Side-chain changes in a minibinder against a tetratricopeptide repeat protein

The target was a tetratricopeptide repeat protein from Actinomycetes, or possibly one domain of it. Its binding site combined a strand of mostly small residues with helices and loops bearing both charged and hydrophobic side chains.

Target sequence: MPIIHDVAAGPGWILSGKDLRPRITDVGLFREGMKDDPLALAIEALWLGDPARALRMLSREEQTLRVRALSADCLRDLGRADEALAEYNKLVKLAQGTRSEAFMVQHRGKVHLVLGNRNEAIEDFQRSVNLRTGGDESLLASALQALEFAQQSA

Starting binder, 66 residues: MSELEKFYERAKKRFESGEVKSLKEALKLFQEFMKLAEKYPELKEEYTKKFFKLWRKVAKPYYDEI

This is the structural model for those sequences.
């Protein structure tokens, strides 16, 4: 039985191979790593399973691409994945040719998985792998994890 | 100087010079730091705060990308 390994993504948190979700493993270390990030509390709320609270926090922030992406992740977790997909389609277009493209494509793939769009998820994860190849190995590892997860999903 | 203080000074030089250019390398340094810091409980709190101040400067762009 093939095991999809967790990816060590930062102090006090991992990306789970079981569902591709961030898991906070040490709140103190996570908060130290996120200190001075204005979105840290919203991210924590989202990753602890309170997407409604996270979305309310994000609605008060300047609507940067990062804030819009996190808001789309909240919508995905709130059962509004069709709205999240529409937003990520826009974000992928806006990020084309930039450093953010791989992130937007990879997270759109996660929305496709929730919607049952396995082939579209595989395409997005493969695109992210291609974009991250030759770059940071930890970011590449997250894309490879996602691709493997989608390929094993029936 | 303790091993922890020596490690911190080496890490500081690497972070400030721009030698640490990847999340993987930054995570490796974090893991080594934490393992070593457990051996010096009297210094752990102070040096954890100092180390994270350096570490966050490198990690911030990657938090926007992961």
């Amino acid at each position: 039985m093939p095991i999809i390994h967790d990816v060590a993504a930062g102090p006090g948190w991992i990306l789970s191979g079981k569902d591709l979700r961030p898991r906070i493993t040490d709140v103190g270390l996570f908060r130290e790593g996120m200190k001075d990030d204005p979105l840290a509390l919203a991210i924590e709320a989202l990753w602890l399973g309170d997407p409604a609270r996270a979305l309310r926090m994000l609605s008060r922030e300047e609507q940067t691409l990062r804030v819009r992406a996190l808001s789309a992740d909240c919508l995905r977790d709130l059962g509004r994945a069709d709205e999240a997909l529409a937003e990520y389609n826009k974000l992928v277009k806006l990020a084309q040719g930039t450093r953010s493209e791989a992130f937007m494509v990879q997270h759109r793939g996660k929305v496709h998985l929730v919607l049952g769009n396995r082939n579209e998820a595989i395409e997005d994860f493969q695109r992210s792998v291609n974009l991250r190849t030759g770059g940071d190995e930890s970011l590449l590892a997250s894309a490879l994890q996602a691709l493997e997860f989608a390929q094993q999903s029936a | 100087m303790s091993e922890l203080e020596k490690f911190y000074e080496r890490a500081k030089k690497r972070f400030e010079s721009g030698e640490v250019k990847s999340l993987k390398e930054a995570l490796k340094l974090f893991q080594e730091f934490m393992k070593l810091a457990e051996k010096y409980p009297e210094l752990k709190e102070e040096y954890t705060k100092k180390f994270f101040k350096l570490w966050r400067k490198v990690a911030k762009p990657y938090y926007d990308e992961i």

The binder met this site with its second and third helices and its C-terminal tail. Each mutant was compared with the best design so far, called the baseline. All structures and binding changes came from computational prediction, and none was measured.

1. Following I66E, the complex was predicted to be far less stable. At the tip of the binder's tail, I66 had rested against target A9, W13, L15 and L139. The mutant could not be placed reliably, plausibly because a charged glutamate suited that hydrophobic patch poorly. Isoleucine stayed.

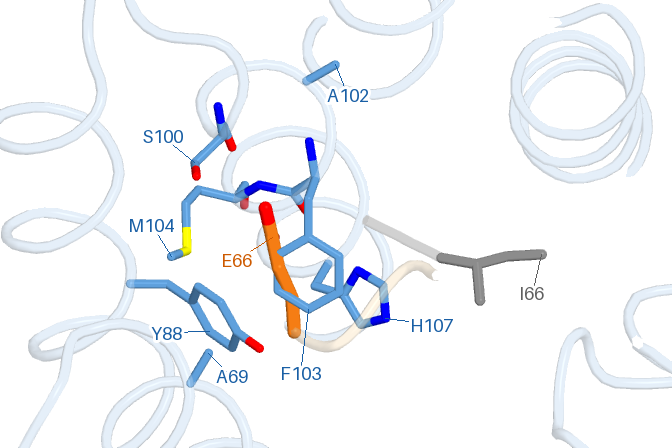
I66E laid onto the earlier pose, with the old side chain gray, the new one orange, and target residues including F103, M104 and H107 blue. Only one of the repeated predictions is pictured each time, with dashes for its possible hydrogen bonds; some don't hold up in repeat predictions, and the text doesn't count them.

2. Should K24H be adopted, the prediction ran, the target would be held more tightly. On helix 2, lysine had formed a salt bridge with target E137 and a backbone hydrogen bond to S138. Histidine hydrogen-bonded to both and added a backbone bond to target D136, a network that apparently outweighed the lost charge pair. This became the baseline.

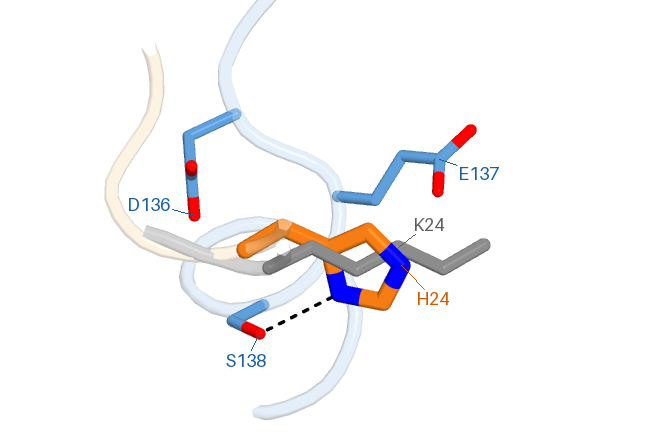
K24H beside target D136, E137 and S138.

3. F30Y+F52L+I66Y was evaluated for its effect on binding, and the computed call was favorable. Binder Y30 on helix 2 and L52 on helix 3 both kept target P11 but lost L29, and L52 also left G33. Binder I66, by now touching only target L139, gave way to a tyrosine that also reached A9, W13, L15 and S142, with hydrogen bonds to A9 and H107. All three mutations were carried forward, though this mutant could not separate their effects.

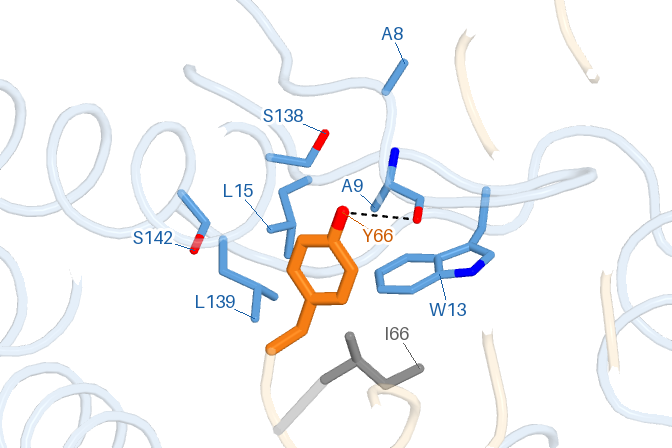
I66Y among target A9, W13, L15, L139 and S142.

4. W55Y, placed in the baseline, seemed inconsequential for predicted binding. The helix 3 tryptophan had covered target G10, P11 and G33, whereas tyrosine met only P11. An aromatic ring against that proline may have been enough. The baseline kept W55.

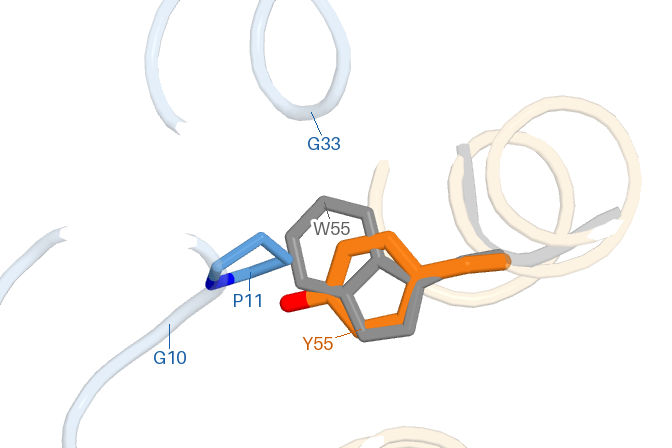
W55Y near target G10, P11 and G33.

5. Following L27A+Q31Y+R56S, the modelled complex was far less stable. Binder L27 had lain against target A9 and G10, Q31 had grazed A8, and R56 had formed salt bridges with E32 and D36. No dependable pose emerged, and the set was dropped. Shortening side chains on both helices probably removed useful packing and charge pairing, but no single mutation could be blamed.

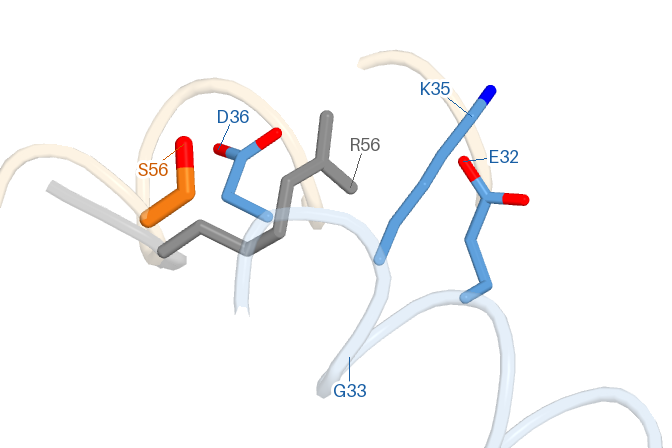
R56S laid onto the earlier pose, beside target E32, G33, K35 and D36.

6. Were L27I+Y30D+Q31E adopted, the target would be expected to be held far more weakly. These helix 2 positions had faced the target's uncharged stretch from A8 to P11. Two new carboxylates and the loss of a ring may have suited it badly, although the mutant's placement was too uncertain to tell. The baseline stood.

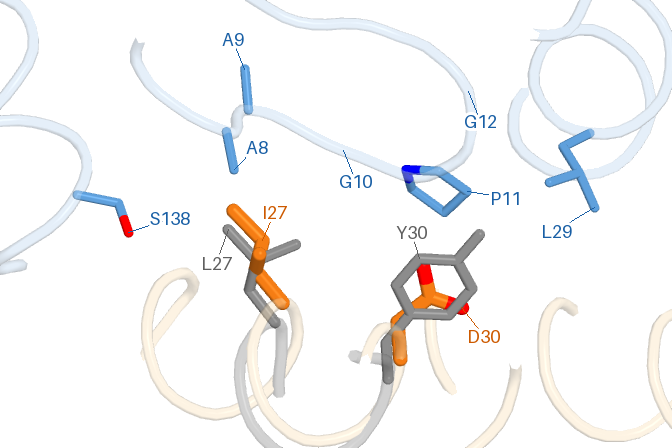
L27I and Y30D near target A8, A9, G10, P11 and L29.

7. L23H+H24R+Y62L was assessed for binding, and the predicted verdict was strongly unfavorable. Binder L23 and Y62 had both leaned on target L139, and neither replacement did. Binder R24 restored a salt bridge to target E137 but lost histidine's hydrogen bonds to E137 and S138. New polar contacts, including one from binder H23 to target A9, apparently could not compensate, and the set was discarded.

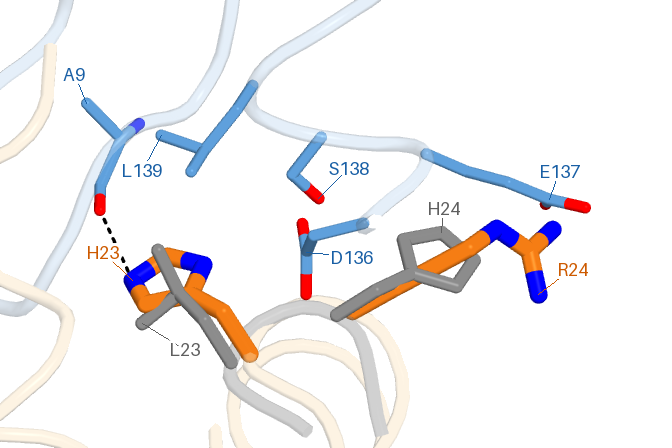
H24R and L23H with target A9, D136, E137, S138 and L139.

8. In the baseline, Y66F appeared to make little difference to modelled binding. Without the hydroxyl, the tail residue lost its hydrogen bond to the backbone of target A9, yet the ring kept its packing partners and added S138. This suggested that the ring mattered more than the hydroxyl. Y66 was retained.

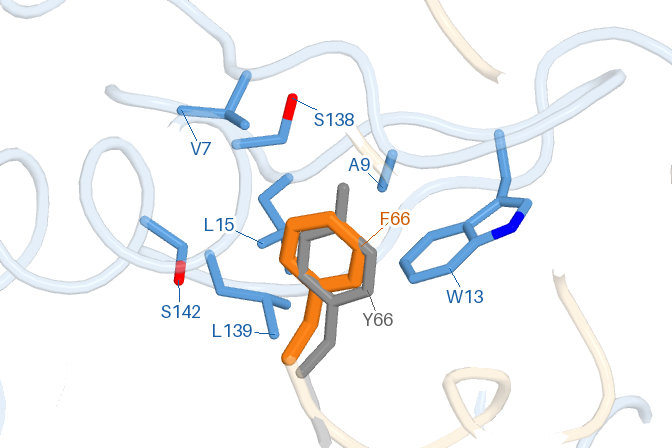
Y66F among target A9, W13, L15, S138 and L139.

9. Following Y30F, the complex was computed to be more stable. Tyrosine on helix 2 had touched only target P11, while phenylalanine, the starting residue, reached L29 as well. A wholly nonpolar ring probably fitted better between proline and leucine. This became the baseline, and it implied that the third mutant had improved in spite of F30Y.

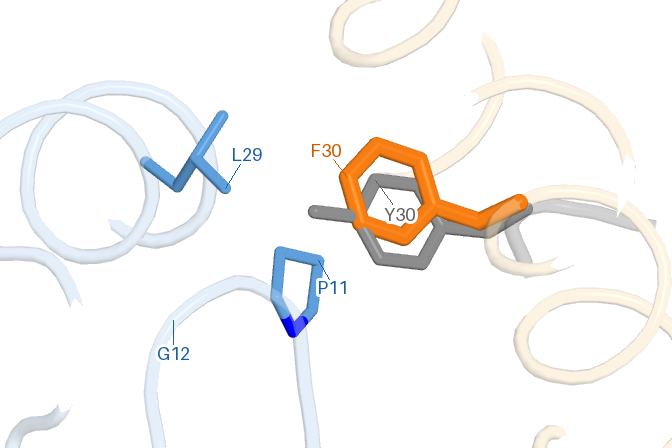
Y30F beside target P11, G12 and L29.

10. Should E65D be adopted, the predicted hold on the target would be weaker. In the binder's tail, glutamate had made a salt bridge with target R99, a backbone hydrogen bond to R132 and a contact with L139. Aspartate only brushed these residues. It carried the same charge but, one methylene shorter, presumably lacked the reach, so E65 stayed.

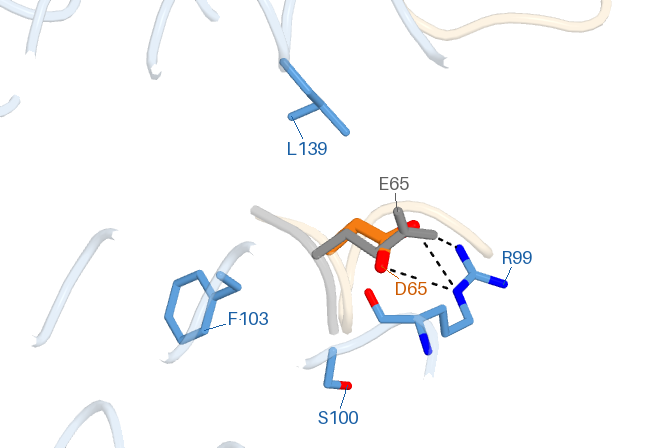
E65D near target R99, S100, F103 and L139.

11. L52F was evaluated, and the call on predicted binding was strongly unfavorable. Leucine on helix 3 had contacted target P11 and E32, and phenylalanine added L29 and G33. Elsewhere, however, binder L27, K49 and W55 lost target A8, E32 and G10, respectively. The larger ring may have gained its contacts by displacing its neighbors. L52 was kept.

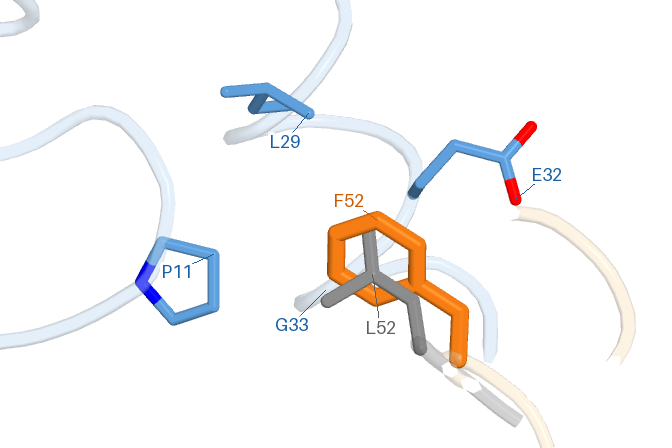
L52F against target P11, L29, E32 and G33.

12. Y63E seemed inconsequential for computed binding when placed in the baseline. Near the end of helix 3, tyrosine had rested on target D37 and R66. Glutamate kept the packing and backbone hydrogen bond with R66 and added a salt bridge, but it also sat near the negative D37. Attraction and repulsion may have cancelled, and Y63 remained.

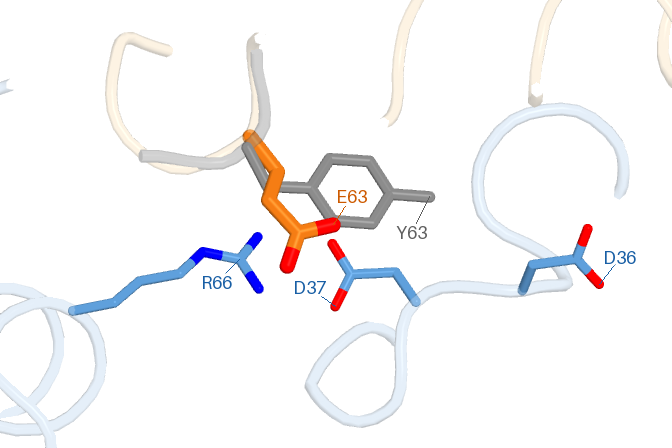
Y63E beside target D36, D37 and R66.

13. Following H24L+W55Y+Y66W, the predicted complex was about equally stable. Binder L24 still touched target E137 but lost histidine's hydrogen bonds, and Y55 kept only target P11. Binder Y66 had contacted just target W13 and L139 in this baseline, whereas tryptophan spread onto A9, L15 and S138 too. Gains at the tail perhaps offset the losses. None of the three was kept.

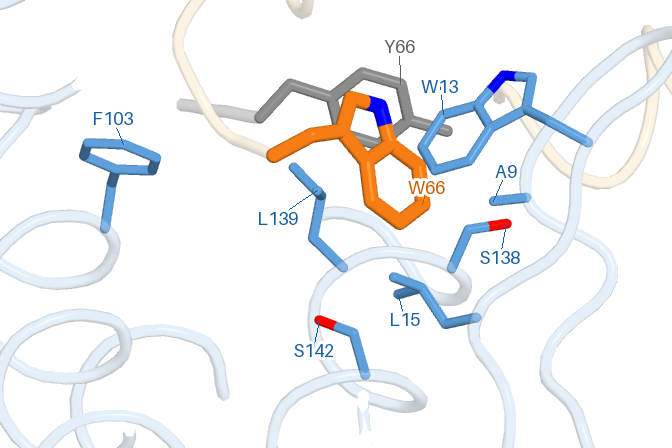
Y66W among target A9, W13, L15, S138 and L139.

14. If L23P+L52I+D64E were adopted, the target would be held far more weakly, by prediction. Binder P23 lost leucine's contact with target L139 and its backbone hydrogen bond to D136, consistent with proline having no amide hydrogen. Binder I52 added target L29, while position 64 stayed peripheral. The pose also shifted, and binder R56 lost its salt bridge to target D36. The cause could not be isolated, and the set was rejected.

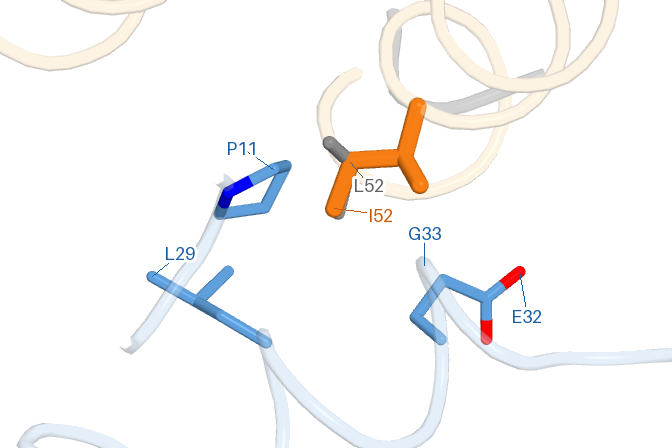
L52I near target P11, L29, E32 and G33.

15. K49F was examined for its effect on binding, and the modelled result was unfavorable. Both side chains lay against target E32 from helix 3, so local contacts did not explain the drop. Lysine may have better suited an acidic neighbor, and distant contacts also slipped, including binder Y62 on target L139. K49 stayed.

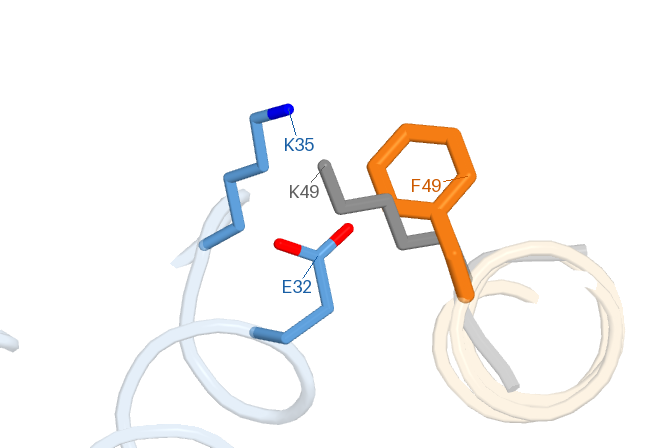
K49F beside target E32 and K35.

16. Placed in the baseline, Y63F appeared unfavorable to predicted binding. Phenylalanine only skimmed target D37 and R66, where tyrosine had packed and made a backbone hydrogen bond. Since glutamate had been tolerated here, this charged patch seemed to prefer a polar tip to a bare ring. The mutation was dropped.

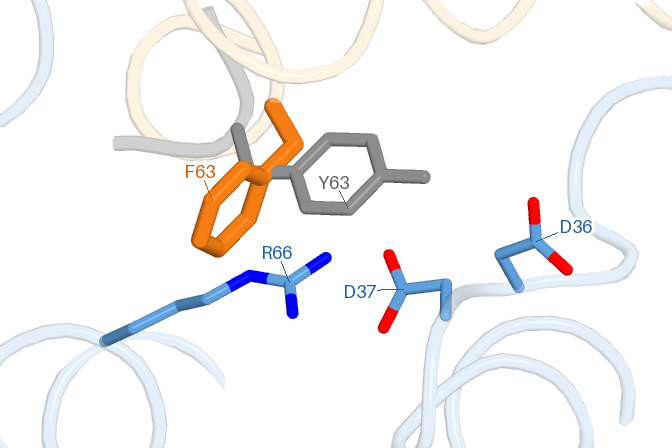
Y63F near target D36, D37 and R66.

17. Following W55Y, this time in the baseline carrying F30, the modelled complex was again about equally stable. Tyrosine once more kept target P11 and gave up G10 and G33, suggesting that those glycine contacts added little. W55 remained.

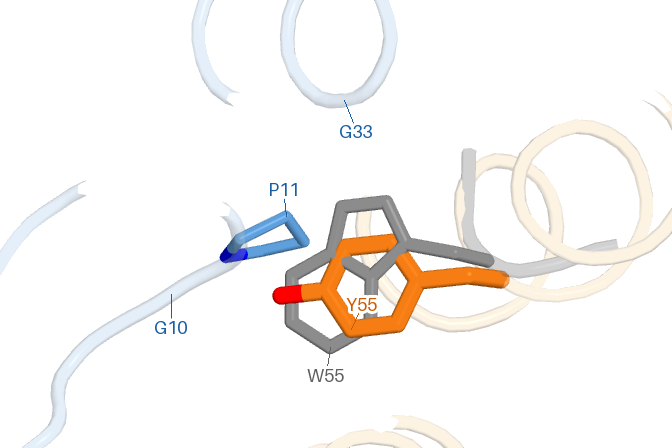
W55Y with target G10, P11 and G33.

The best design overall was the ninth mutant, which differed from the start by K24H+F52L+I66Y. It ranked far above the start in predicted binding, and its interface was modelled with confidence.

Final sequence: MSELEKFYERAKKRFESGEVKSLHEALKLFQEFMKLAEKYPELKEEYTKKFLKLWRKVAKPYYDEY

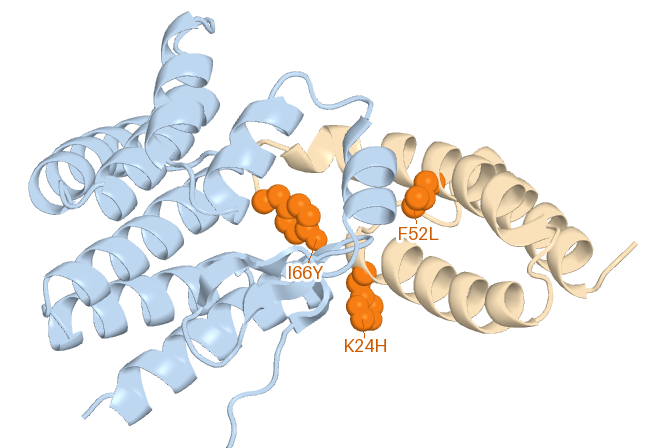
The whole final complex, with the target pale blue, the binder pale orange, and the side chains changed by K24H+F52L+I66Y as orange spheres.

Around target P11 and L29, the predictions favored nonpolar side chains of the proper size: phenylalanine over tyrosine at binder position 30, and leucine well over phenylalanine at 52. Position 55 accepted either tryptophan or tyrosine. At binder position 66, facing target W13 and L139, tyrosine and phenylalanine served about equally, although their advantage over isoleucine was never tested alone.

At the polar edges, the predictions favored histidine over lysine at binder position 24 against target D136 to S138, the reach of glutamate at 65 toward target R99, lysine at 49, and tyrosine or glutamate at 63. Binder L23, L27, R56 and Y62 also carried the interface and looked worth preserving, though they were changed only in combinations. The substitutions to avoid, on these predictions, were glutamate at 66, aspartate at 65, and phenylalanine at 49, 52 or 63.